# A nanobody at the strands and loops of an acetyltransferase

A tryptophan, with its broad indole ring, stands out among the strand residues of the site considered here. The target is an acetyltransferase from Actinomycetes, and the binder is a nanobody. Every structure and every verdict on binding below comes from computation, with no experimental measurement behind it.

Target sequence: MSIPERTAENGYEGRRFTSGDVPAGVESPTATYRQDGDLLWGEFAGGHARRGALTGVCAPDGTLDFAYCMVLDTGEIVSGRCHSTPETLADGRVRLHEEWERYGEHAATGVSLLEELPTATATATTATENEHEHEDEDRT

Starting nanobody: QLQLVESGGGLVQAGGSMRLSCAASGSYSIYNIGWHRQAPGKQRELVAAILGDRTKYDDSVKGRFTISRDNTKNTVYLQMNSLKVEDTAVYYCARAQSWMHPDYYWGQGTQVTVSS

This is the structural model for those sequences.
Amino acid sequence: MSIPERTAENGYEGRRFTSGDVPAGVESPTATYRQDGDLLWGEFAGGHARRGALTGVCAPDGTLDFAYCMVLDTGEIVSGRCHSTPETLADGRVRLHEEWERYGEHAATGVSLLEELPTATATATTATENEHEHEDEDRT
Amino acid sequence: QLQLVESGGGLVQAGGSMRLSCAASGSYSIYNIGWHRQAPGKQRELVAAILGDRTKYDDSVKGRFTISRDNTKNTVYLQMNSLKVEDTAVYYCARAQSWMHPDYYWGQGTQVTVSS
């Protein structure tokens, strides 16, 4: 089963992202992006981020410019901005190349990658293998 | 725990060259590593970065500095050529998981001093 490609107008709507270079099993924040035309917004949480939000714009080529803020487990407030450039992976997921800046007491600049999380229901080959293995296991 | 260890700093004459190294321990990825610097009384600033297959440079170092990666040694390098007095700073390698994550994994820093 293939996942339909989203349209360019709302290509980020409902897509979920996390850090692209963290070992499997390591907890990282997860963001859900929303989009309506050129408006982008979203929410995130996880790792040491208790709750975060972002708002900004999506250019026609899919680049993003947004402001973000979050409250940390420590109670500290962090805000900043980010410029993201998309890369479409072979399986249709998006990787975001990010240049960001934090303001105030946490002032810093940096770069990072986000990658789209796999779809929880992508099951074409897995469903065939699961049904095959499920039937085998049930006979025991 | 993850450690980033910088080395290669020191004193150099203006116009000279220097190579900094950032070695990462453990199974830590070096695909997203930035070199930052902090001059006295200033904020840390990103100088150069490897971001997957891409590189980025601050305009003040373009054409003079080159960032590179050696996966076999789990090390990122900053080759600095045509050094200027204004390049004097403590240089840090660093990695953040993302802008969403508060943790920054910094090295201890290495001093670069460029004398006229």
């Amino acid at each position: 089963m293939s996942i339909p490609e989203r349209t360019a107008e709302n290509g980020y709507e409902g897509r979920r992202f996390t850090s692209g270079d963290v070992p499997a099993g390591v907890e990282s924040p997860t963001a859900t992006y929303r989009q309506d035309g050129d408006l982008l917004w979203g929410e995130f949480a996880g790792g040491h981020a208790r709750r975060g939000a972002l708002t900004g714009v999506c250019a026609p080529d899919g680049t993003l410019d947004f402001a973000y803020c979050m409250v940390l487990d420590t109670g500290e407030i962090v805000s900043g901005r980010c410029h993201s450039t998309p890369e479409t992976l072979a399986d249709g997921r998006v990787r975001l190349h990010e240049e960001w800046e934090r303001y105030g007491e946490h002032a810093a600049t940096g770069v990072s990658l986000l990658e789209e999380l796999p779809t929880a229901t992508a099951t074409a080959t897995t469903a065939t293998e699961n049904e095959h293995e499920h039937e085998d296991e049930d006979r025991t | 725990q993850l450690q980033l260890v910088e080395s290669g700093g020191g004193l150099v004459q203006a116009g000279g060259s220097m190579r900094l190294s950032c070695a990462a321990s453990g199974s830590y990825s070096i695909y997203n590593i930035g070199w930052h610097r902090q001059a006295p009384g200033k904020q840390r600033e990103l100088v150069a970065a490897i971001l997957g297959d891409r590189t980025k440079y601050d305009d003040s170092v373009k054409g003079r500095f080159t960032i590179s990666r050696d996966n076999t040694k789990n090390t990122v390098y900053l080759q600095m050529n045509s050094l200027k007095v204004e390049d004097t700073a403590v240089y840090y390698c660093a990695r953040a998981q993302s802008w969403m994550h508060p943790d920054y994994y910094w090295g201890q820093g290495t001093q670069v001093t460029v004398s006229s």

Residues are numbered sequentially along each chain, without an antibody numbering scheme. Each mutant is made from the current lead and compared with it. The first lead is the starting nanobody, which has no reliably predicted placement on the target.

## Side chains across the three CDR loops

Asn32Trp, in CDR1, is predicted to be neutral. A large aromatic ring takes the place of a small amide and offers more surface to bury, but the nanobody's placement stays uncertain. The current lead keeps Asn32.

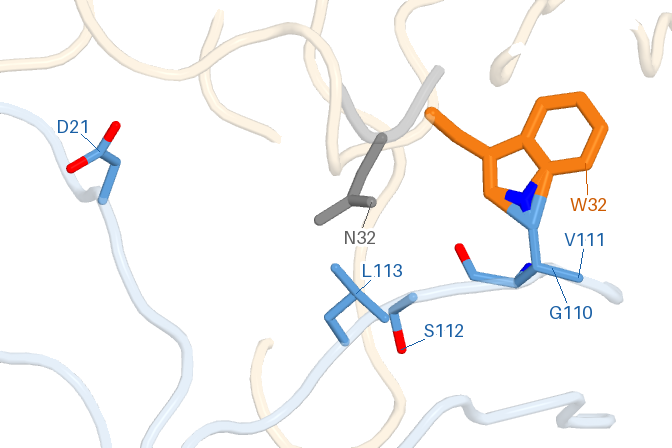
Asn32Trp, with the old side chain in gray, the new one in orange, and target residues including Asp21, Val111 and Leu113 in blue. Dashes in these pictures mark polar contacts in a single prediction; a bond that most other predictions lack is treated as absent in the text.

In CDR3, Ser98Lys ranks lower and is dropped. Lysine brings length and positive charge, either of which might be unwelcome, though neither design has a dependable complex in which to check.

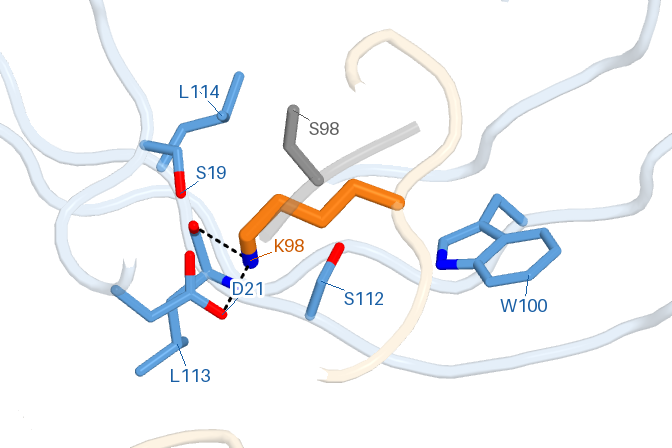
Ser98Lys, shown with target residues including Ser19, Asp21 and Trp100.

Ala49Ile, in CDR2, leaves the ranking about where it was. The branched hydrocarbon adds hydrophobic bulk without settling how the proteins meet, so alanine stays.

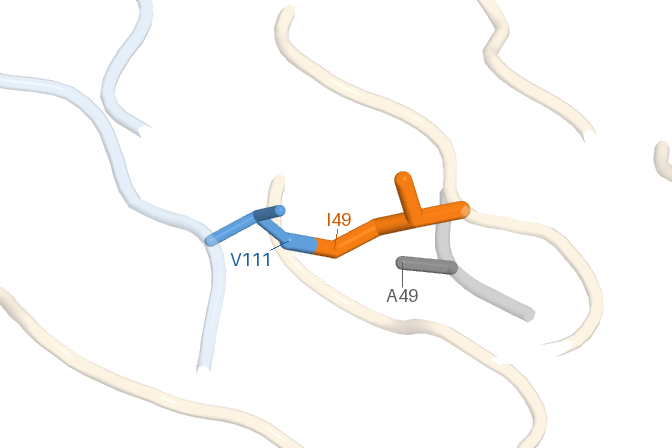
Ala49Ile and the target's Val111.

Ser98Gly comes out level in the prediction and is not adopted. Removing this CDR3 side chain loosens the backbone and appears better tolerated than lengthening it, but there are still no trustworthy contacts to read.

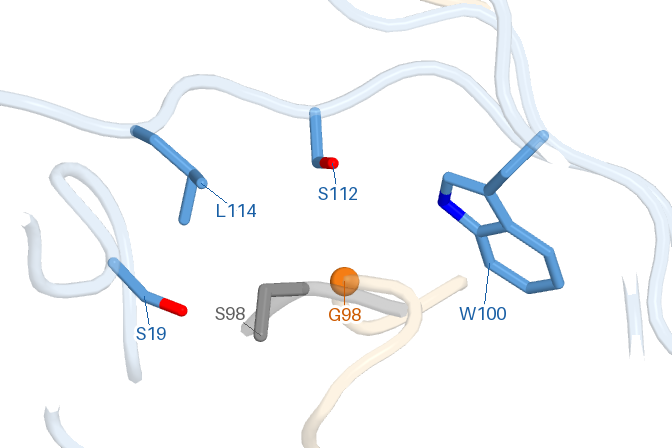
Ser98Gly, with target Ser19, Trp100, Ser112 and Leu114.

Back in CDR2, Ala49Trp ranks alongside the current lead and is set aside. Even the largest side chain leaves the nanobody's orientation unresolved.

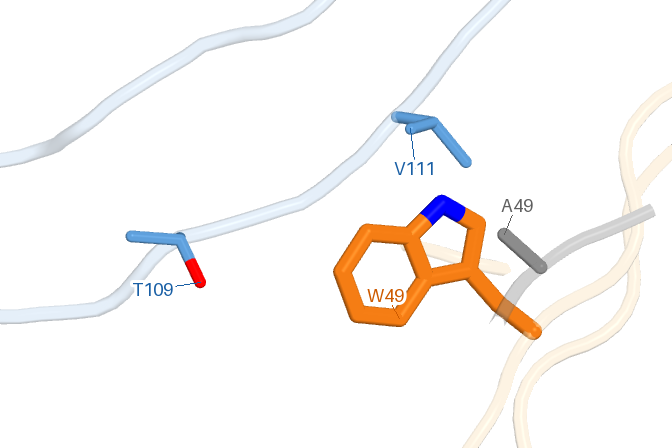
Ala49Trp, with target Thr109 and Val111.

Ala49Tyr is also predicted to be neutral. Tyrosine pairs a ring with a hydroxyl that can hydrogen-bond, yet the complex remains uncertain. Extra bulk at position 49 seems insufficient to seat this nanobody, and alanine is retained.

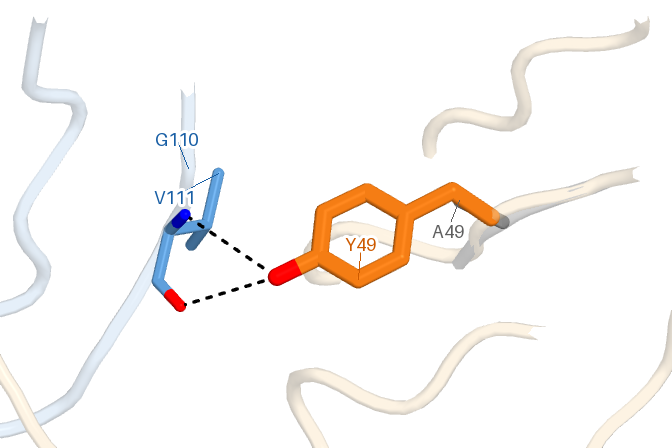
Ala49Tyr, with the old binder laid onto the new pose and target Gly110 and Val111 drawn.

Tyr31Asn, in CDR1, is predicted to boost binding greatly. The nanobody now takes a credible position on the target, although its Asn31 only grazes the target's loop residue Asp21. So slight a contact hardly explains the gain. One inference is that the tyrosine ring obstructed this arrangement, whereas a compact amide fits beside the acidic loop. This mutant becomes the current lead.

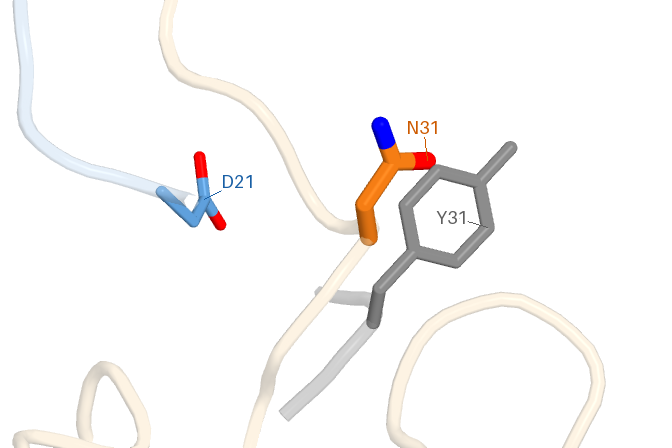
Tyr31Asn and the target's Asp21.

## CDR2 and CDR3 against the strands

The double mutant Leu51Phe/His101Lys ranks higher. In CDR2, Leu51 lay against target Val111, Ser112 and Leu113. Phe51 keeps Val111 and otherwise shifts to His97, Glu98 and Glu99, a stretch of strand that a flat ring may cover well. In CDR3, Lys101 gives up the histidine's hydrogen bond to target Ser28, while preserving the contact with Pro29 and the backbone hydrogen bond to Arg102.

Other residues adjust too. Binder Ala49 meets target Val111, binder Arg54 meets target Thr85, and binder Asp53 comes near the like charge of target Glu87. Meanwhile, binder Asn32 loses a hydrogen bond to target Asp21, and binder Leu46 and Arg95 leave target Val111 and Pro23, respectively. Neither replacement can be credited alone, and both pass into the current lead.

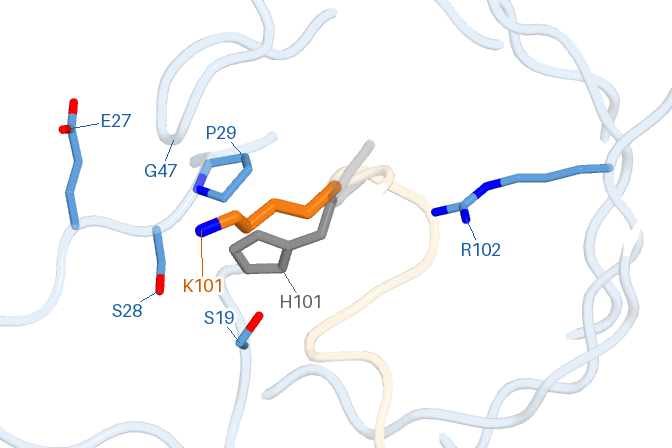
His101Lys, with target residues including Ser28, Pro29, Gly47 and Arg102.

Met100Phe, in CDR3, comes out far behind in the prediction. Methionine nestles against target Pro29, Phe44 and Leu114. Phenylalanine keeps these neighbors and adds Thr18, but binder Ala96 loses its contact with Trp100, the target's tryptophan. The flexible methionine plausibly molds itself to this hydrophobic patch, while a rigid ring displaces the surrounding loop. Touching more residues need not mean fitting better, and Met100 stays.

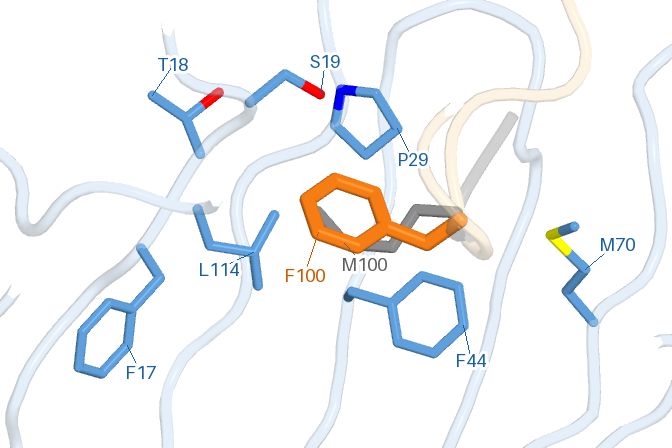
Met100Phe, with target residues including Thr18, Pro29, Phe44 and Leu114.

Ser98Leu is predicted to be strongly deleterious. The CDR3 serine sits just within reach of target Ser19, Trp100, Arg102, Ser112 and Leu114, and with leucine the nanobody can no longer be placed reliably. Since lysine also ranked lower and glycine was neutral, albeit in the starting design, this position probably has room only for a small residue. Serine is kept.

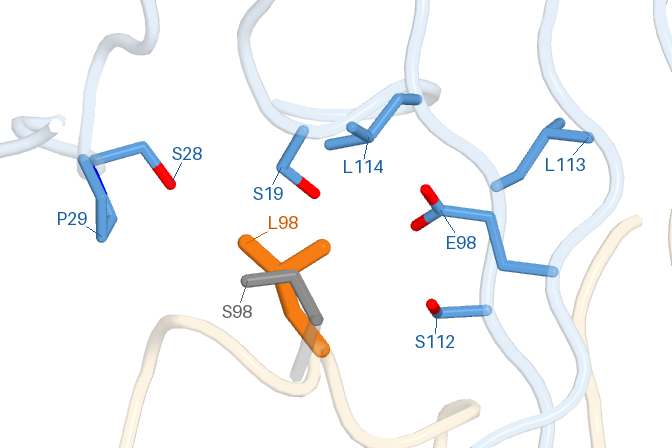
Ser98Leu, with target residues including Ser19, Ser112 and Leu114.

## CDR1, CDR2 and the target loop around Asp21

Tyr28Ala, in CDR1, is predicted to diminish binding. The tyrosine rests on target Pro23, a common pairing of an aromatic ring with proline, whereas alanine makes no lasting contact with the target. The cost could come from that lost surface or from an effect on CDR1's own shape. The current lead is unchanged.

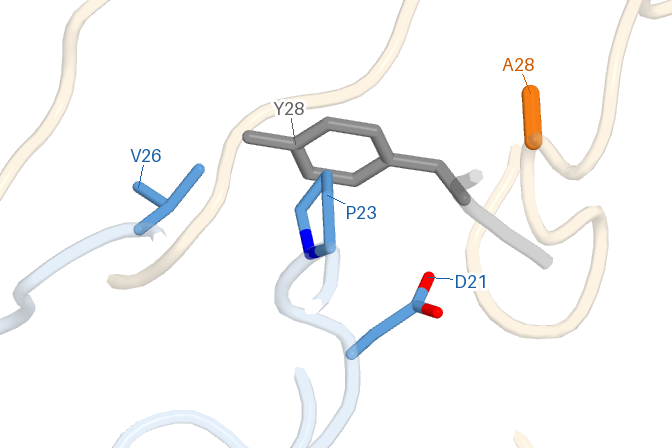
Tyr28Ala, with target Asp21, Pro23 and Val26.

Asn31His/Gly52Tyr ranks far worse. In the current lead, Asn31 lies against target Asp21, which histidine only brushes. In CDR2, Gly52 lightly touches target His97 and Leu113, and tyrosine presses against both as well as the target's Arg95. Binder Ala96 again parts from target Trp100.

A ring in place of glycine may lever the nanobody out of position, or histidine may be too large at position 31. The pair cannot distinguish these explanations, and both replacements are discarded.

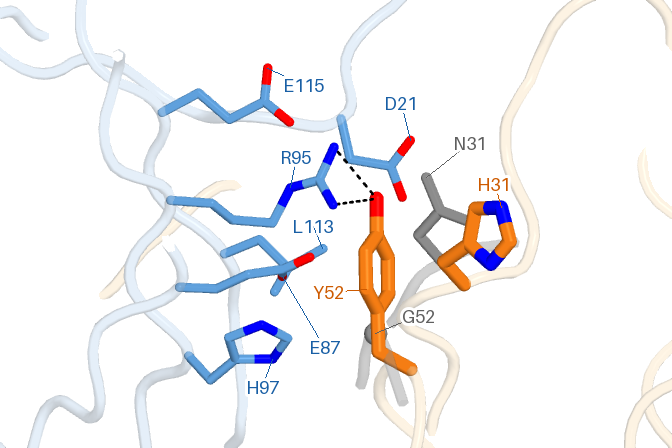
Asn31His/Gly52Tyr, with target residues including Asp21, Arg95, His97 and Leu113.

## CDR3 beside the target's Leu72

With Pro102Leu, the nanobody comes out ahead in the prediction. Proline touched target Leu72 and made a backbone hydrogen bond to target Arg102. Leucine lacks that bond but reaches across target Leu72, Val78, Arg102 and His106. Nearby, binder Trp99 gains backbone hydrogen bonds to target Tyr68 and Arg102, while losing touch with Cys82.

The longer aliphatic side chain suits the target's leucine and valine, and removing proline's backbone constraint may also let CDR3 settle more comfortably. Leu102 joins the current lead.

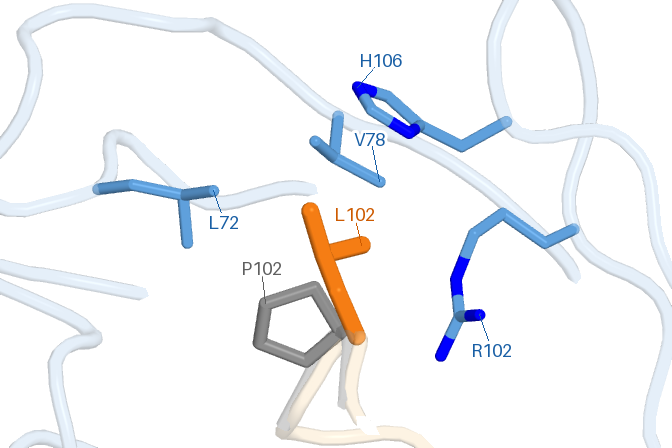
Pro102Leu, with target Leu72, Val78, Arg102 and His106.

## Around the target's Pro23 and Val111

Tyr28Met makes little difference to the ranking. Methionine loses the tyrosine's contact with target Pro23 and finds no consistent partner. Binder Ser29 now leans on target Asp21, while binder Asn32 leaves target Val111. Because alanine and methionine both give up Pro23, that contact alone cannot explain their different outcomes. A longer side chain may support CDR1 better, though the two mutants also come from different leads. Tyr28 remains.

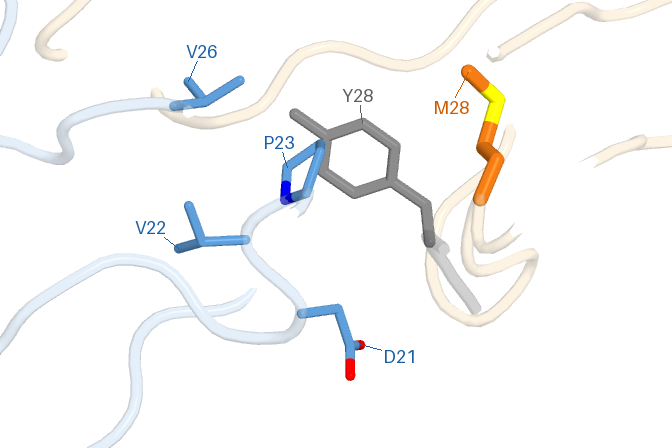
Tyr28Met, with target Asp21, Val22, Pro23 and Val26.

Together, Tyr28Lys/Gln97Leu are predicted to be neutral. Lys28 trades target Pro23 for a glancing contact with Asp21, without forming a salt bridge. In CDR3, Leu97 keeps the backbone hydrogen bond to target Ser19 and reaches Pro23, but loses glutamine's hydrogen bond to target Ser28 and its close fit against Ser19 and Val22.

Elsewhere, binder Trp99 regains target Cys82, binder Lys101 switches from resting against target Gly47 to hydrogen-bonding with its backbone, and binder Asn32 loses target Val111. These changes may roughly cancel, and neither replacement is carried forward.

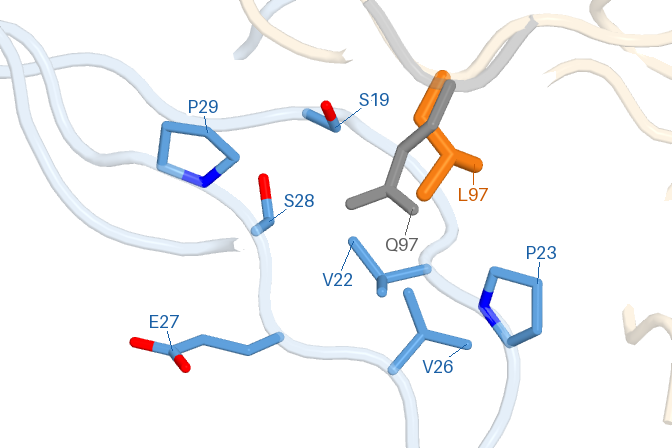
Gln97Leu, with target residues including Ser19, Val22, Pro23 and Ser28.

Asn32Val, in CDR1, is predicted to be beneficial. Asparagine lay against target Val111 and Ser112, whereas valine contacts Val111 and Leu113. Alternate residues of a strand point the same way, so these form a hydrophobic surface that probably suits a compact hydrocarbon better than an amide. Tryptophan was neutral here, but in a design with no settled placement, so it says little about size limits. Val32 is adopted.

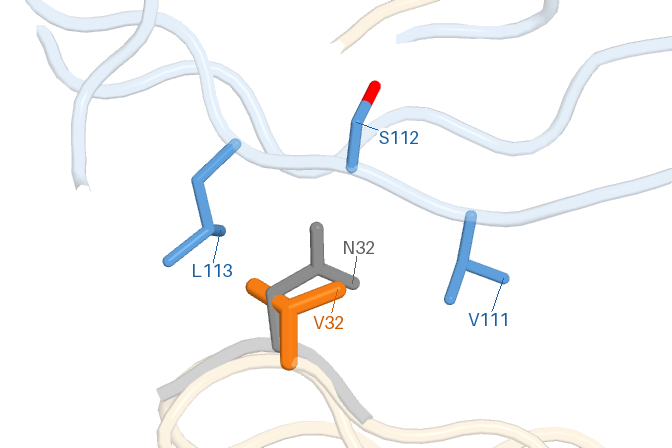
Asn32Val, with target Val111, Ser112 and Leu113.

## The interface as a whole

The best design overall carries Tyr31Asn/Asn32Val/Leu51Phe/His101Lys/Pro102Leu. It ranks far higher than the starting nanobody, and its interface is predicted with confidence.

Final nanobody: QLQLVESGGGLVQAGGSMRLSCAASGSYSINVIGWHRQAPGKQRELVAAIFGDRTKYDDSVKGRFTISRDNTKNTVYLQMNSLKVEDTAVYYCARAQSWMKLDYYWGQGTQVTVSS

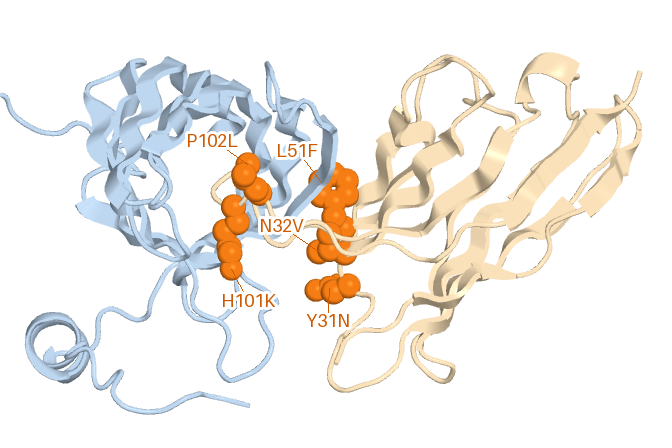
The whole final complex, with the target in pale blue, the binder in pale orange and the side chains that differ from the start as orange spheres.

The predictions favor a CDR3 that presents hydrophobic side chains to the target's strands. Binder Trp99, never replaced here, lies among target Phe44, Leu54, Phe66, Tyr68, Trp100 and Leu114 and hydrogen-bonds to Glu98. Around it, the preferred binder residues are a small one at 98, a flexible methionine at 100 and an aliphatic leucine at 102. Binder Ala96 and Tyr104 also rest against the target's tryptophan.

In the other loops, the predictions favor a compact asparagine at 31, a small hydrophobic residue at 32, something longer than alanine at 28, and phenylalanine at 51, tested only together with lysine at 101. Polar contacts complete the modelled interface. Binder Arg95 and Lys56 form salt bridges with target Asp21 and Glu99, respectively, and binder Gln97 hydrogen-bonds to target Ser19 and Ser28, though no mutant isolates their contributions.

The choices to avoid in the binder, by these predictions, are tyrosine at 31, leucine or lysine at 98, phenylalanine at 100, and histidine at 31 combined with tyrosine at 52. Added bulk deserves particular caution when it separates the binder's Ala96 from the target's Trp100.